Side-chain replacements in an antibody Fv against a Terrabacteria cytotoxin

The target is a cytotoxin from the Terrabacteria group, or possibly one domain of it: MIVGRTERFKRAAKKLSREDRARLDRALERFAQNPSHPSLGVKRIQATDRIWEGRASDSLRFTFERIEAGIVLRNVGAHDETLKNP

The starting binder pairs a heavy and a light variable domain: VH: EVQLVESGGALVQPGRSLRLSCAASGFTLKNYDMHWVRQAPGKGLEWVSGIYYYGGTIGYADSVKGRFTISRDNAKNSLYLQVNSLRAEDTALYYCVKDPHAPEDAKTPEELNQYWGQGTLVTVSS VL: DIVMTQFPLSLPVTPGEPASISCRSSQSLVDVLDETSLDWYLQKPGQSPQLLIYLASNRASGVPDRFSGSGSGTDFTLKISRVEAEDVGVYYCMQGYPPRTFGQGTRLEIK

The predicted pose of the binder on its target:
């Protein structure tokens, strides 16, 4: 399922508290089991062909793209950060 | 110099409430993850609650959910724990804890280091 | 909740000798970035706890290099290469996933 992580994603994830990183991990586990899980709120980012957004918590978002081999994680952070830099 | 000073601990009967305070100096409290950790007399450590800088989330241990509320007052540079419906098993020394920033972002001593206060004692007894 | 189990619970040592404390988690502590959310603390008699090791193997600022941490997944070890009198106290492992949980503690004593 997840086949890659951008350098932006890695840097952004390292800035999260351990608790927020754990929330991200749990959201990604739910995503792998059920991409349609209601808590994730997965949706395509308007103005992009292949970039999607999911919700790790009320305040924490992640972005990804779908490629033939699977999913590439792109960014994580507050909603306005992931809107500006998907 | 970073300091954390807890207060508000007391001897109280079961079912009563207290407000624990942690006065911070030497750093801006709202810019760091902050926690309450307790230690029953002669026992080990138990994480109670955390309030997180990034994202603004709040967490509680299952043993205190619904009874305890963590909060902060940025103007007073202080952390609080409202402890309601106190039980005998809540008897403990309550520590205020400041976490460091992530290693990649930390440069100054207050960003690099974790700090603990001296604790404030809550005794719940009939 | 992730359960943290320490062994031994009591560790008498002779000064100058090595010591080793084990910690086991009920599930993997490795995250999506391949980092391990496991810390070690020392609480000296009459003092607040102090951080020794973070993320399994990194020494906190000011911690002597005789302390080292290792392990990944569910099994972790704190080693003291040469125990000194000032190392007396209770050692705790902690996992950092919410809710954070501590091991029961290992009391290190000079025999």
């Amino acid at each position: 399922m997840i086949v890659g992580r951008t350098e932006r994603f890695k840097r952004a994830a390292k800035k999260l508290s351990r608790e927020d990183r754990a929330r991200l991990d749990r959201a990604l586990e739910r995503f792998a089991q059920n991409p349609s899980h209601p808590s994730l709120g997965v949706k395509r980012i308007q103005a992009t062909d292949r970039i999607w957004e999911g919700r790790a918590s009320d305040s924490l978002r992640f972005t990804f793209e779908r490629i033939e081999a699977g999913i590439v994680l792109r960014n994580v952070g507050a909603h306005d950060e992931t809107l500006k830099n998907p | 110099e970073v300091q954390l000073v807890e207060s508000g601990g007391a001897l109280v009967q079961p079912g009563r409430s207290l407000r624990l305070s942690c006065a911070a100096s030497g750093f801006t409290l709202k810019n760091y993850d902050m926690h309450w950790v307790r230690q029953a007399p002669g026992k080990g450590l138990e994480w109670v609650s955390g309030i997180y800088y990034y994202g603004g989330t709040i967490g509680y241990a299952d043993s205190v959910k619904g009874r305890f509320t963590i909060s902060r007052d940025n103007a007073k540079n202080s952390l609080y724990l409202q402890v309601n419906s106190l039980r005998a098993e809540d008897t403990a020394l309550y520590y205020c804890v400041k976490d460091p920033h992530a290693p990649e972002d930390a440069k100054t001593p207050e960003e690099l280091n974790q700090y603990w206060g001296q604790g404030t004692l809550v005794t719940v007894s009939s | 909740d992730i359960v943290m189990t320490q062994f031994p619970l009591s560790l008498p040592v002779t000064p100058g000798e090595p010591a080793s404390i084990s910690c086991r988690s009920s599930q993997s502590l490795v995250d999506v970035l391949d980092e391990t959310s496991l810390d070690w603390y020392l609480q000296k008699p009459g003092q607040s706890p102090q951080l020794l090791i973070y993320l399994a193997s990194n020494r906190a600022s000011g911690v002597p290099d005789r302390f080292s941490g290792s392990g990944s997944g569910t099994d972790f070890t704190l080693k003291i290469s040469r125990v000194e009198a000032e190392d007396v106290g209770v050692y705790y492992c902690m996992q950092g996933y919410p809710p954070r949980t501590f091991g029961q503690g290992t009391r290190l004593e000079i025999k």

Numbering runs sequentially along each chain. Binder residues are marked heavy or light, and unmarked residues belong to the target. All structures and binding effects described here come from computation, not from experiment.

The site is largely helical and rich in charge, with basic Lys14, Lys15, Arg18, Arg21 and Arg23 among acidic Glu19, Asp20 and Asp25. Neighbouring strands contribute Arg5, Leu60 and Leu73. The starting design is the initial running best.

The first mutant changes heavy Tyr52, which rests against Glu19 in CDR-H2, to Arg. Against the running best, this replacement is predicted to make a far better binder. The arginine forms a salt bridge with Asp20, hydrogen-bonds to Ser57 and Ser59, and lies against Arg23 despite their shared charge. Heavy Tyr53 and heavy Asp33 also gain hydrogen bonds, and this polar network probably explains the improvement. The replacement is carried forward.

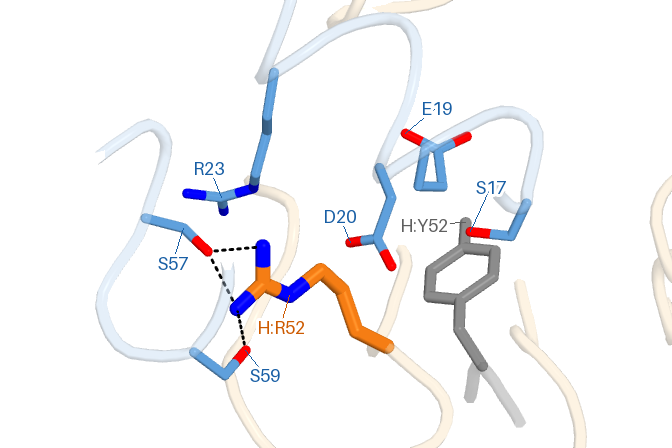
Heavy Tyr52 (gray) to Arg (orange), with target residues in blue, including Glu19, Asp20, Arg23, Ser57 and Ser59. Throughout, dashed lines are the polar contacts of just the one model drawn; the text goes by what most predictions agree on, which may be fewer bonds.

The next mutant combines heavy Arg52 to Thr, heavy Glu104 to Trp, light Glu35 to Trp and light Ser37 to Gln. The old residues respectively pair with Asp20, touch Lys14, pair with Arg21 and hydrogen-bond to Arg18. Predicted binding deteriorates sharply versus the running best. No reliable complex emerges, so the loss of salt bridges is only a plausible cause.

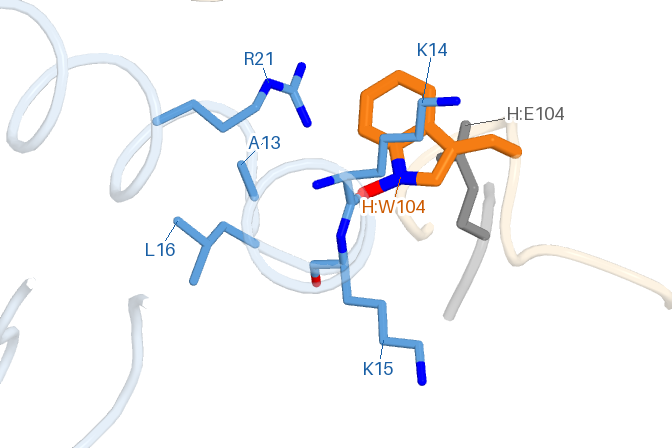
Heavy Glu104 to Trp, with Ala13, Lys14, Lys15, Leu16 and Arg21.

Heavy Arg52 to Tyr is then tried with heavy Gly55 to Leu, light Val32 to Ile and light Pro98 to Asn. The arginine pairs with Asp20, the glycine has no stable contact, the valine touches Leu28 and binds Arg5 and Asp25 through backbone hydrogen bonds, and the proline grazes Glu19 and Ala22. Versus the running best, this variant is probably the stronger binder.

Heavy Leu55 lies against Asp20, Leu60 and Ala78, while light Ile32 keeps the backbone bonds and extends to Phe9 and Leu73. Heavy Tyr52 hydrogen-bonds to Glu19, light Asn98 touches Ala22, and heavy Tyr54 gains contact with Lys15, Leu16 and Gly77. Added nonpolar burial may outweigh the lost salt bridge, although no replacement is isolated. All four are kept.

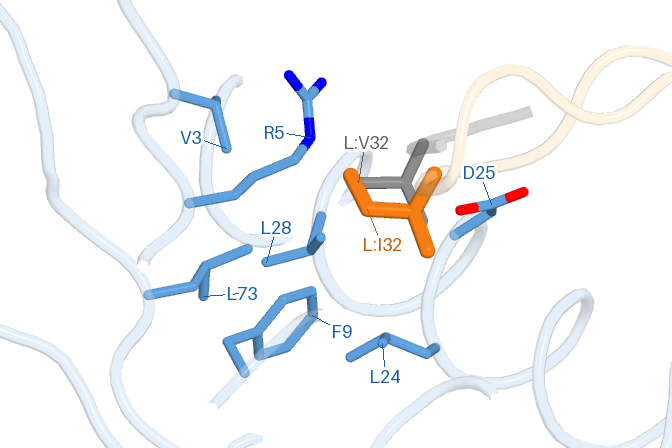
Light Val32 to Ile, with Arg5, Phe9, Asp25, Leu28 and Leu73.

Another mutant brings together heavy Glu104 to Asp, light Leu33 to Asp, light Leu55 to Gln and light Tyr97 to Thr. The glutamate pairs with Lys14; light Leu33 sits among Lys10, Ala13, Lys14 and Arg21; light Leu55 brushes Arg18; and the tyrosine covers Ala22 and hydrogen-bonds to Asp25. For this variant, binding probably deteriorates greatly. Its placement is too uncertain to read, but shrinking the tyrosine and charging light Leu33 could both strip away packing.

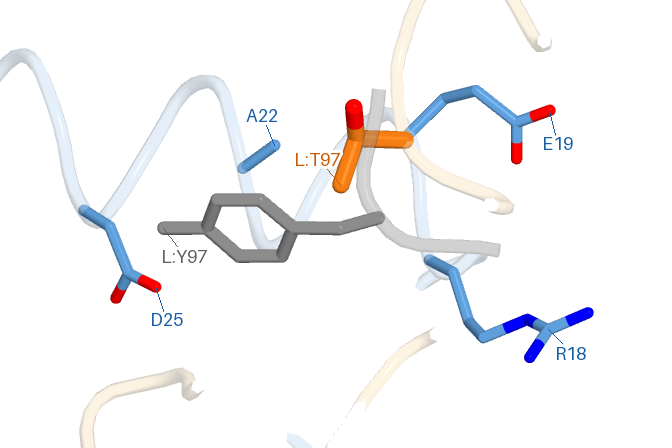
Light Tyr97 to Thr, with Arg18, Glu19, Ala22 and Asp25.

Heavy Asn31 to Asp is paired with light Gly96 to Ala. The asparagine has no lasting contact, and the glycine just reaches Arg18 and Glu19. Against the running best, the pair is predicted to leave binding about the same. The new methyl meets Arg18, but hydrogen bonds from light Ser37 to Arg18 and heavy Tyr54 to Ala78 disappear, perhaps cancelling any gain. Neither replacement is kept.

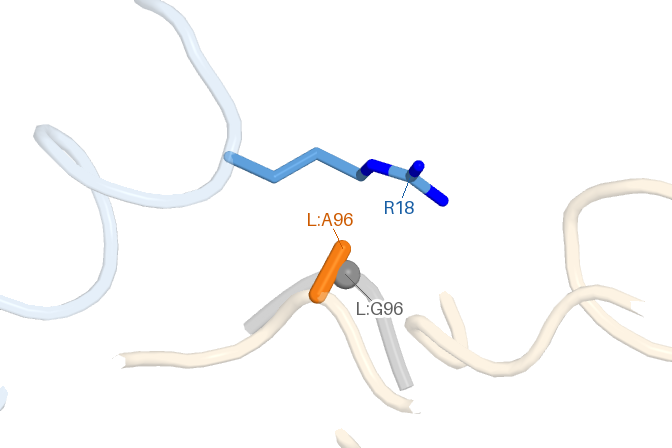
Light Gly96 to Ala, with Arg18.

Heavy Asp33, in faint contact with Ser17, is changed to Ser. Computed binding deteriorates versus the running best, which stays in place. The serine makes no stable contact and light Tyr97 loses its packing against Asp25, while other small contacts appear. These shifts do not clearly explain the loss.

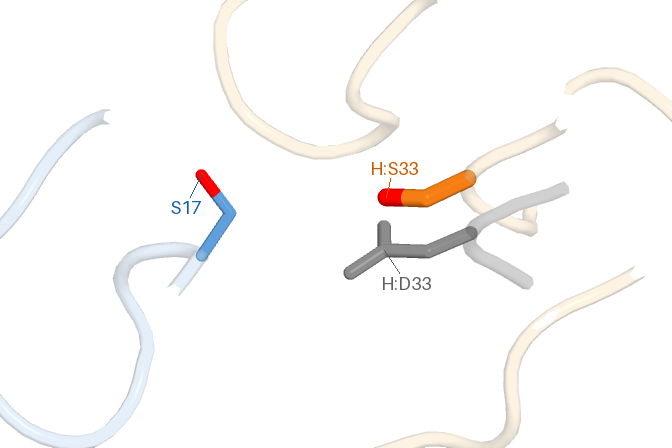
Heavy Asp33 to Ser, with Ser17.

The following mutant joins heavy Tyr52 to Ser, light Ile32 to Thr, light Leu33 to Asp and light Gly96 to Arg. The tyrosine touches Ser17 and Glu19, the isoleucine reaches Phe9, Leu28 and Leu73, the leucine lies between Ala13 and its basic neighbours, and the glycine skirts Arg18. Versus the running best, this variant is probably much the weaker binder. No dependable arrangement is found. Polar groups in nonpolar positions, or a new positive charge near Arg18, could be responsible.

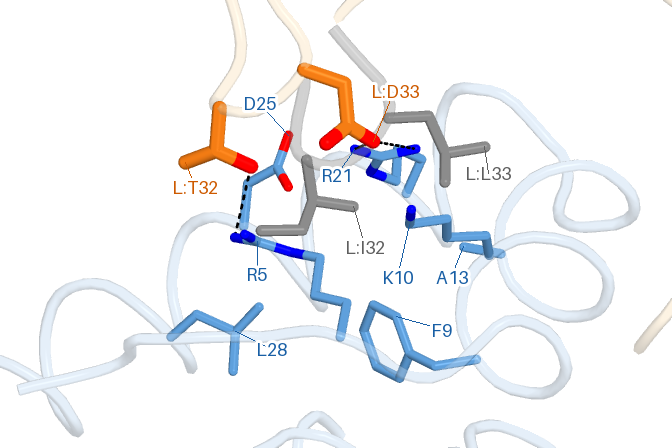
Light Ile32 to Thr and light Leu33 to Asp, with Arg5, Phe9, Ala13, Arg21 and Leu28.

Heavy His101, a CDR-H3 residue without a persistent target contact, is changed to Asn. For this variant, binding probably persists essentially unchanged, and the histidine stays. The asparagine also makes no contact. Heavy Glu104 loses its salt bridge with Lys14, which suggests that this pairing matters little.

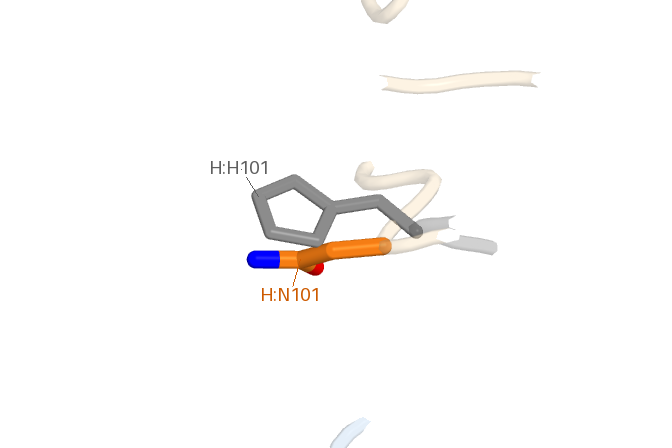
Heavy His101 to Asn, with no target residue near enough to draw.

Heavy Ile58 to Thr alters a CDR-H2 residue that does not engage the target. Against the running best, it is predicted to give a comparable binder. The threonine only brushes Arg23, apparently too lightly to matter, and is not adopted.

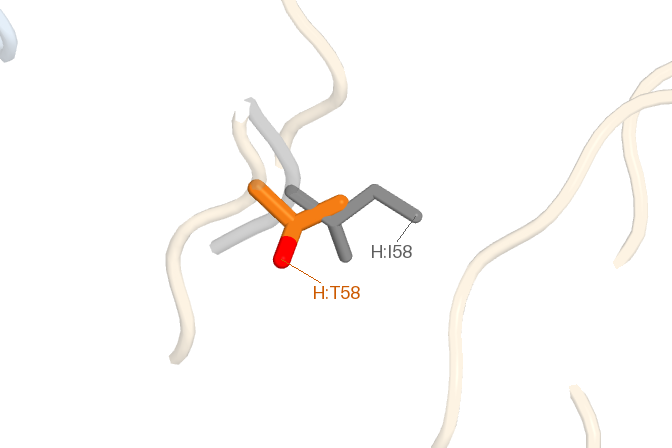
Heavy Ile58 to Thr, with no target residue in drawing range.

Heavy Asn31 to Asp is next tested alone, at a position with no stable contact. Modelled binding holds steady versus the running best. The aspartate finds no partner, so its charge presumably has little to act on, and the asparagine remains.

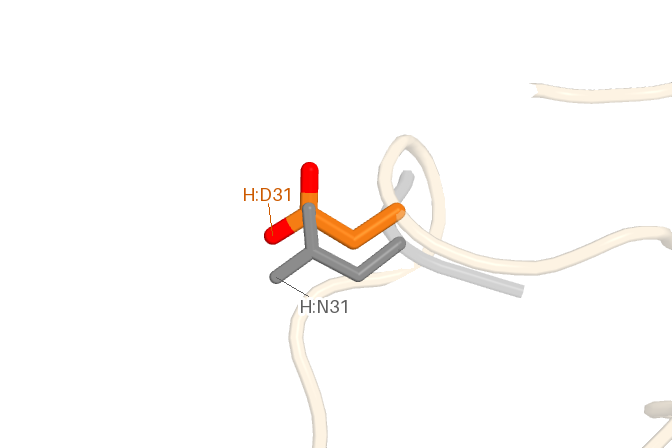
Heavy Asn31 to Asp, with no target residue close by.

Heavy Thr108 to Ser removes a methyl from a CDR-H3 residue that makes no regular contact. Versus the running best, this variant is probably an equally good binder. The serine likewise stays clear of the target, the likely reason for the indifference, and is set aside.

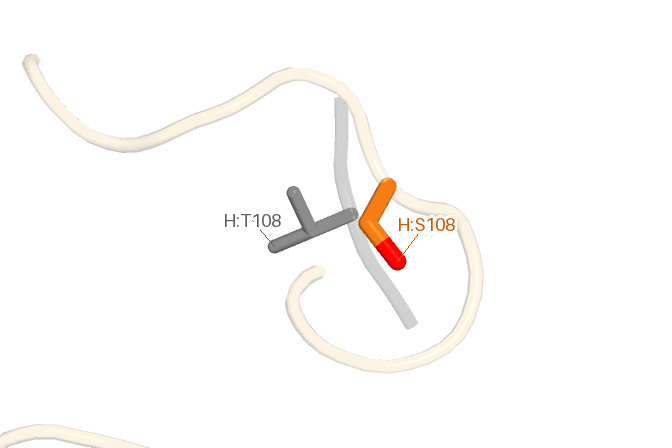
Heavy Thr108 to Ser, with no target residue near enough to show.

Heavy His101 to Asn returns alongside heavy Leu112 to Phe; neither old residue holds onto the target. For this variant, binding probably stays much as it was. Neither new side chain makes a stable contact, and the Lys14 salt bridge again lapses without evident cost. The running best is retained.

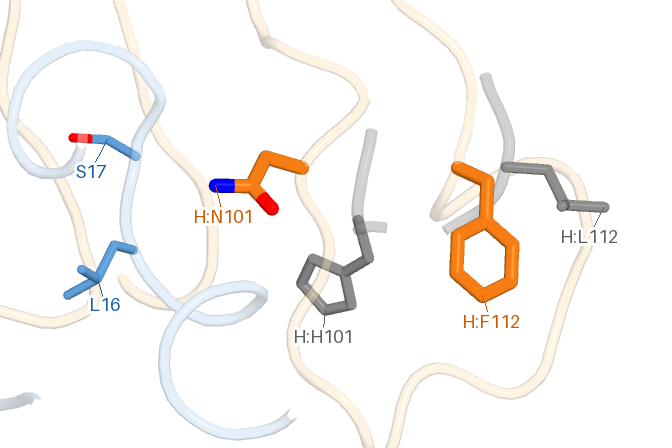
Heavy His101 to Asn and heavy Leu112 to Phe, with Leu16 and Ser17.

Heavy Leu112 to Phe is then combined with light Ser37 to Asn. The leucine has no steady contact, whereas the serine hydrogen-bonds to Arg18. Against the running best, the pair is predicted to make a better binder. The asparagine keeps that bond and also packs against Arg18. Heavy His101 now touches Lys15 and bonds to the Lys14 backbone, while heavy Glu104 loses its salt bridge. The phenylalanine makes no contact and brought no gain in the preceding mutant, so the asparagine is the likelier contributor, though it is untested alone. Both are carried forward.

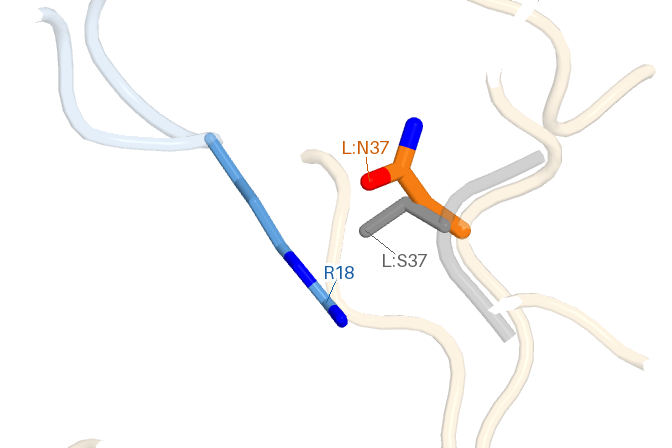
Light Ser37 to Asn, with Arg18.

A further mutant carries heavy Asp33 to Glu, heavy Tyr54 to Arg, light Gly96 to Leu and light Arg100 to Lys. The aspartate grazes Ser17, and the glycine and arginine lie near Arg18. The tyrosine packs against Lys15, Leu16, Gly77 and Glu81, hydrogen-bonding to Glu81 and the Ala78 backbone. Predicted binding falls far below that of the running best.

Heavy Glu33 gains hydrogen bonds, light Leu96 meets Arg18 and light Lys100 pairs with Glu19. However, heavy Arg54 scarcely reaches Lys15 and Glu81, and light Asn37 loses its bond to Arg18. The missing aromatic ring is a plausible cause, though not an isolated one.

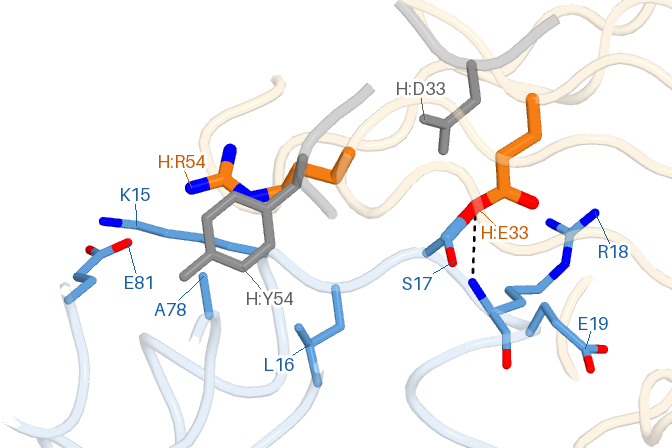
Heavy Tyr54 to Arg and heavy Asp33 to Glu, with Lys15, Leu16, Ser17, Arg18, Ala78 and Glu81.

Light Leu33, packed against Lys10, Ala13, Lys14 and Arg21, is changed to Lys. Versus the running best, this variant is probably a far weaker binder. The lysine retains contact with only Ala13 and Arg21, and brings positive charge close to the latter. Since aspartate here also appears only in much poorer mutants, the position seems to need a nonpolar group against the aliphatic stems of these basic residues.

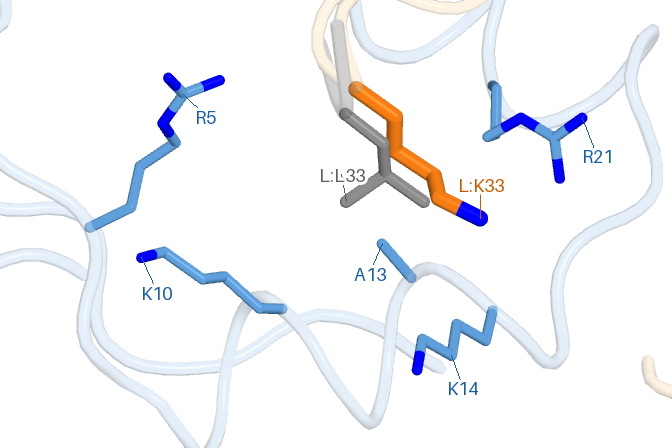
Light Leu33 to Lys, with Arg5, Lys10, Ala13, Lys14 and Arg21.

The overall best design carries heavy Gly55 to Leu and Leu112 to Phe, with light Val32 to Ile, Ser37 to Asn and Pro98 to Asn. It is predicted to bind far better than the start, through a confidently modelled interface. Its sequence is: VH: EVQLVESGGALVQPGRSLRLSCAASGFTLKNYDMHWVRQAPGKGLEWVSGIYYYLGTIGYADSVKGRFTISRDNAKNSLYLQVNSLRAEDTALYYCVKDPHAPEDAKTPEEFNQYWGQGTLVTVSS VL: DIVMTQFPLSLPVTPGEPASISCRSSQSLVDILDETNLDWYLQKPGQSPQLLIYLASNRASGVPDRFSGSGSGTDFTLKISRVEAEDVGVYYCMQGYNPRTFGQGTRLEIK

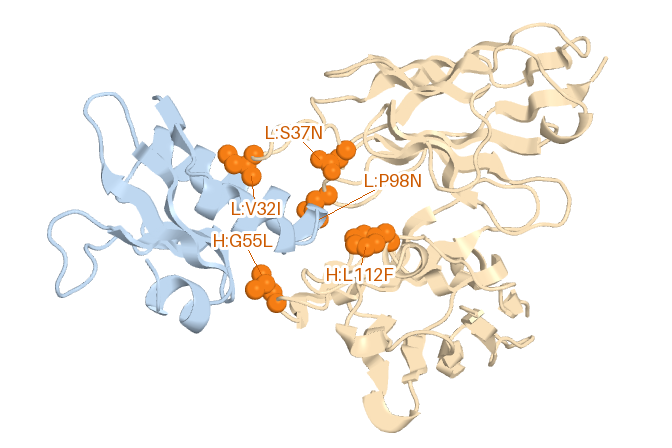
The final complex, with the target pale blue, the binder pale orange and side chains that differ from the start as orange spheres.

For this target, the predictions favor nonpolar anchors surrounded by polar partners. Light Ile32 reaches Phe9, Leu28 and Leu73, light Leu33 covers Ala13, and heavy Leu55 meets Leu16 and Leu60. Tyrosines at heavy 52, heavy 54 and light 97 combine packing with hydrogen bonds to Glu19, Glu81 and Asp25 respectively, although arginine also serves at heavy 52 in the starting background. Acidic light Asp31, Asp34, Glu35 and Asp39 answer Arg5, Arg18 and Arg21, with light Asn37 adding a neutral partner for Arg18.

The predictions disfavor lysine at light 33 and serine in place of heavy Asp33. Less certainly, they disfavor aspartate at light 33, loss of the rings at heavy 54 and light 97, and disturbing several established contacts at once. The replacements tried at heavy 31, 58, 101 and 108 offer no predicted gain.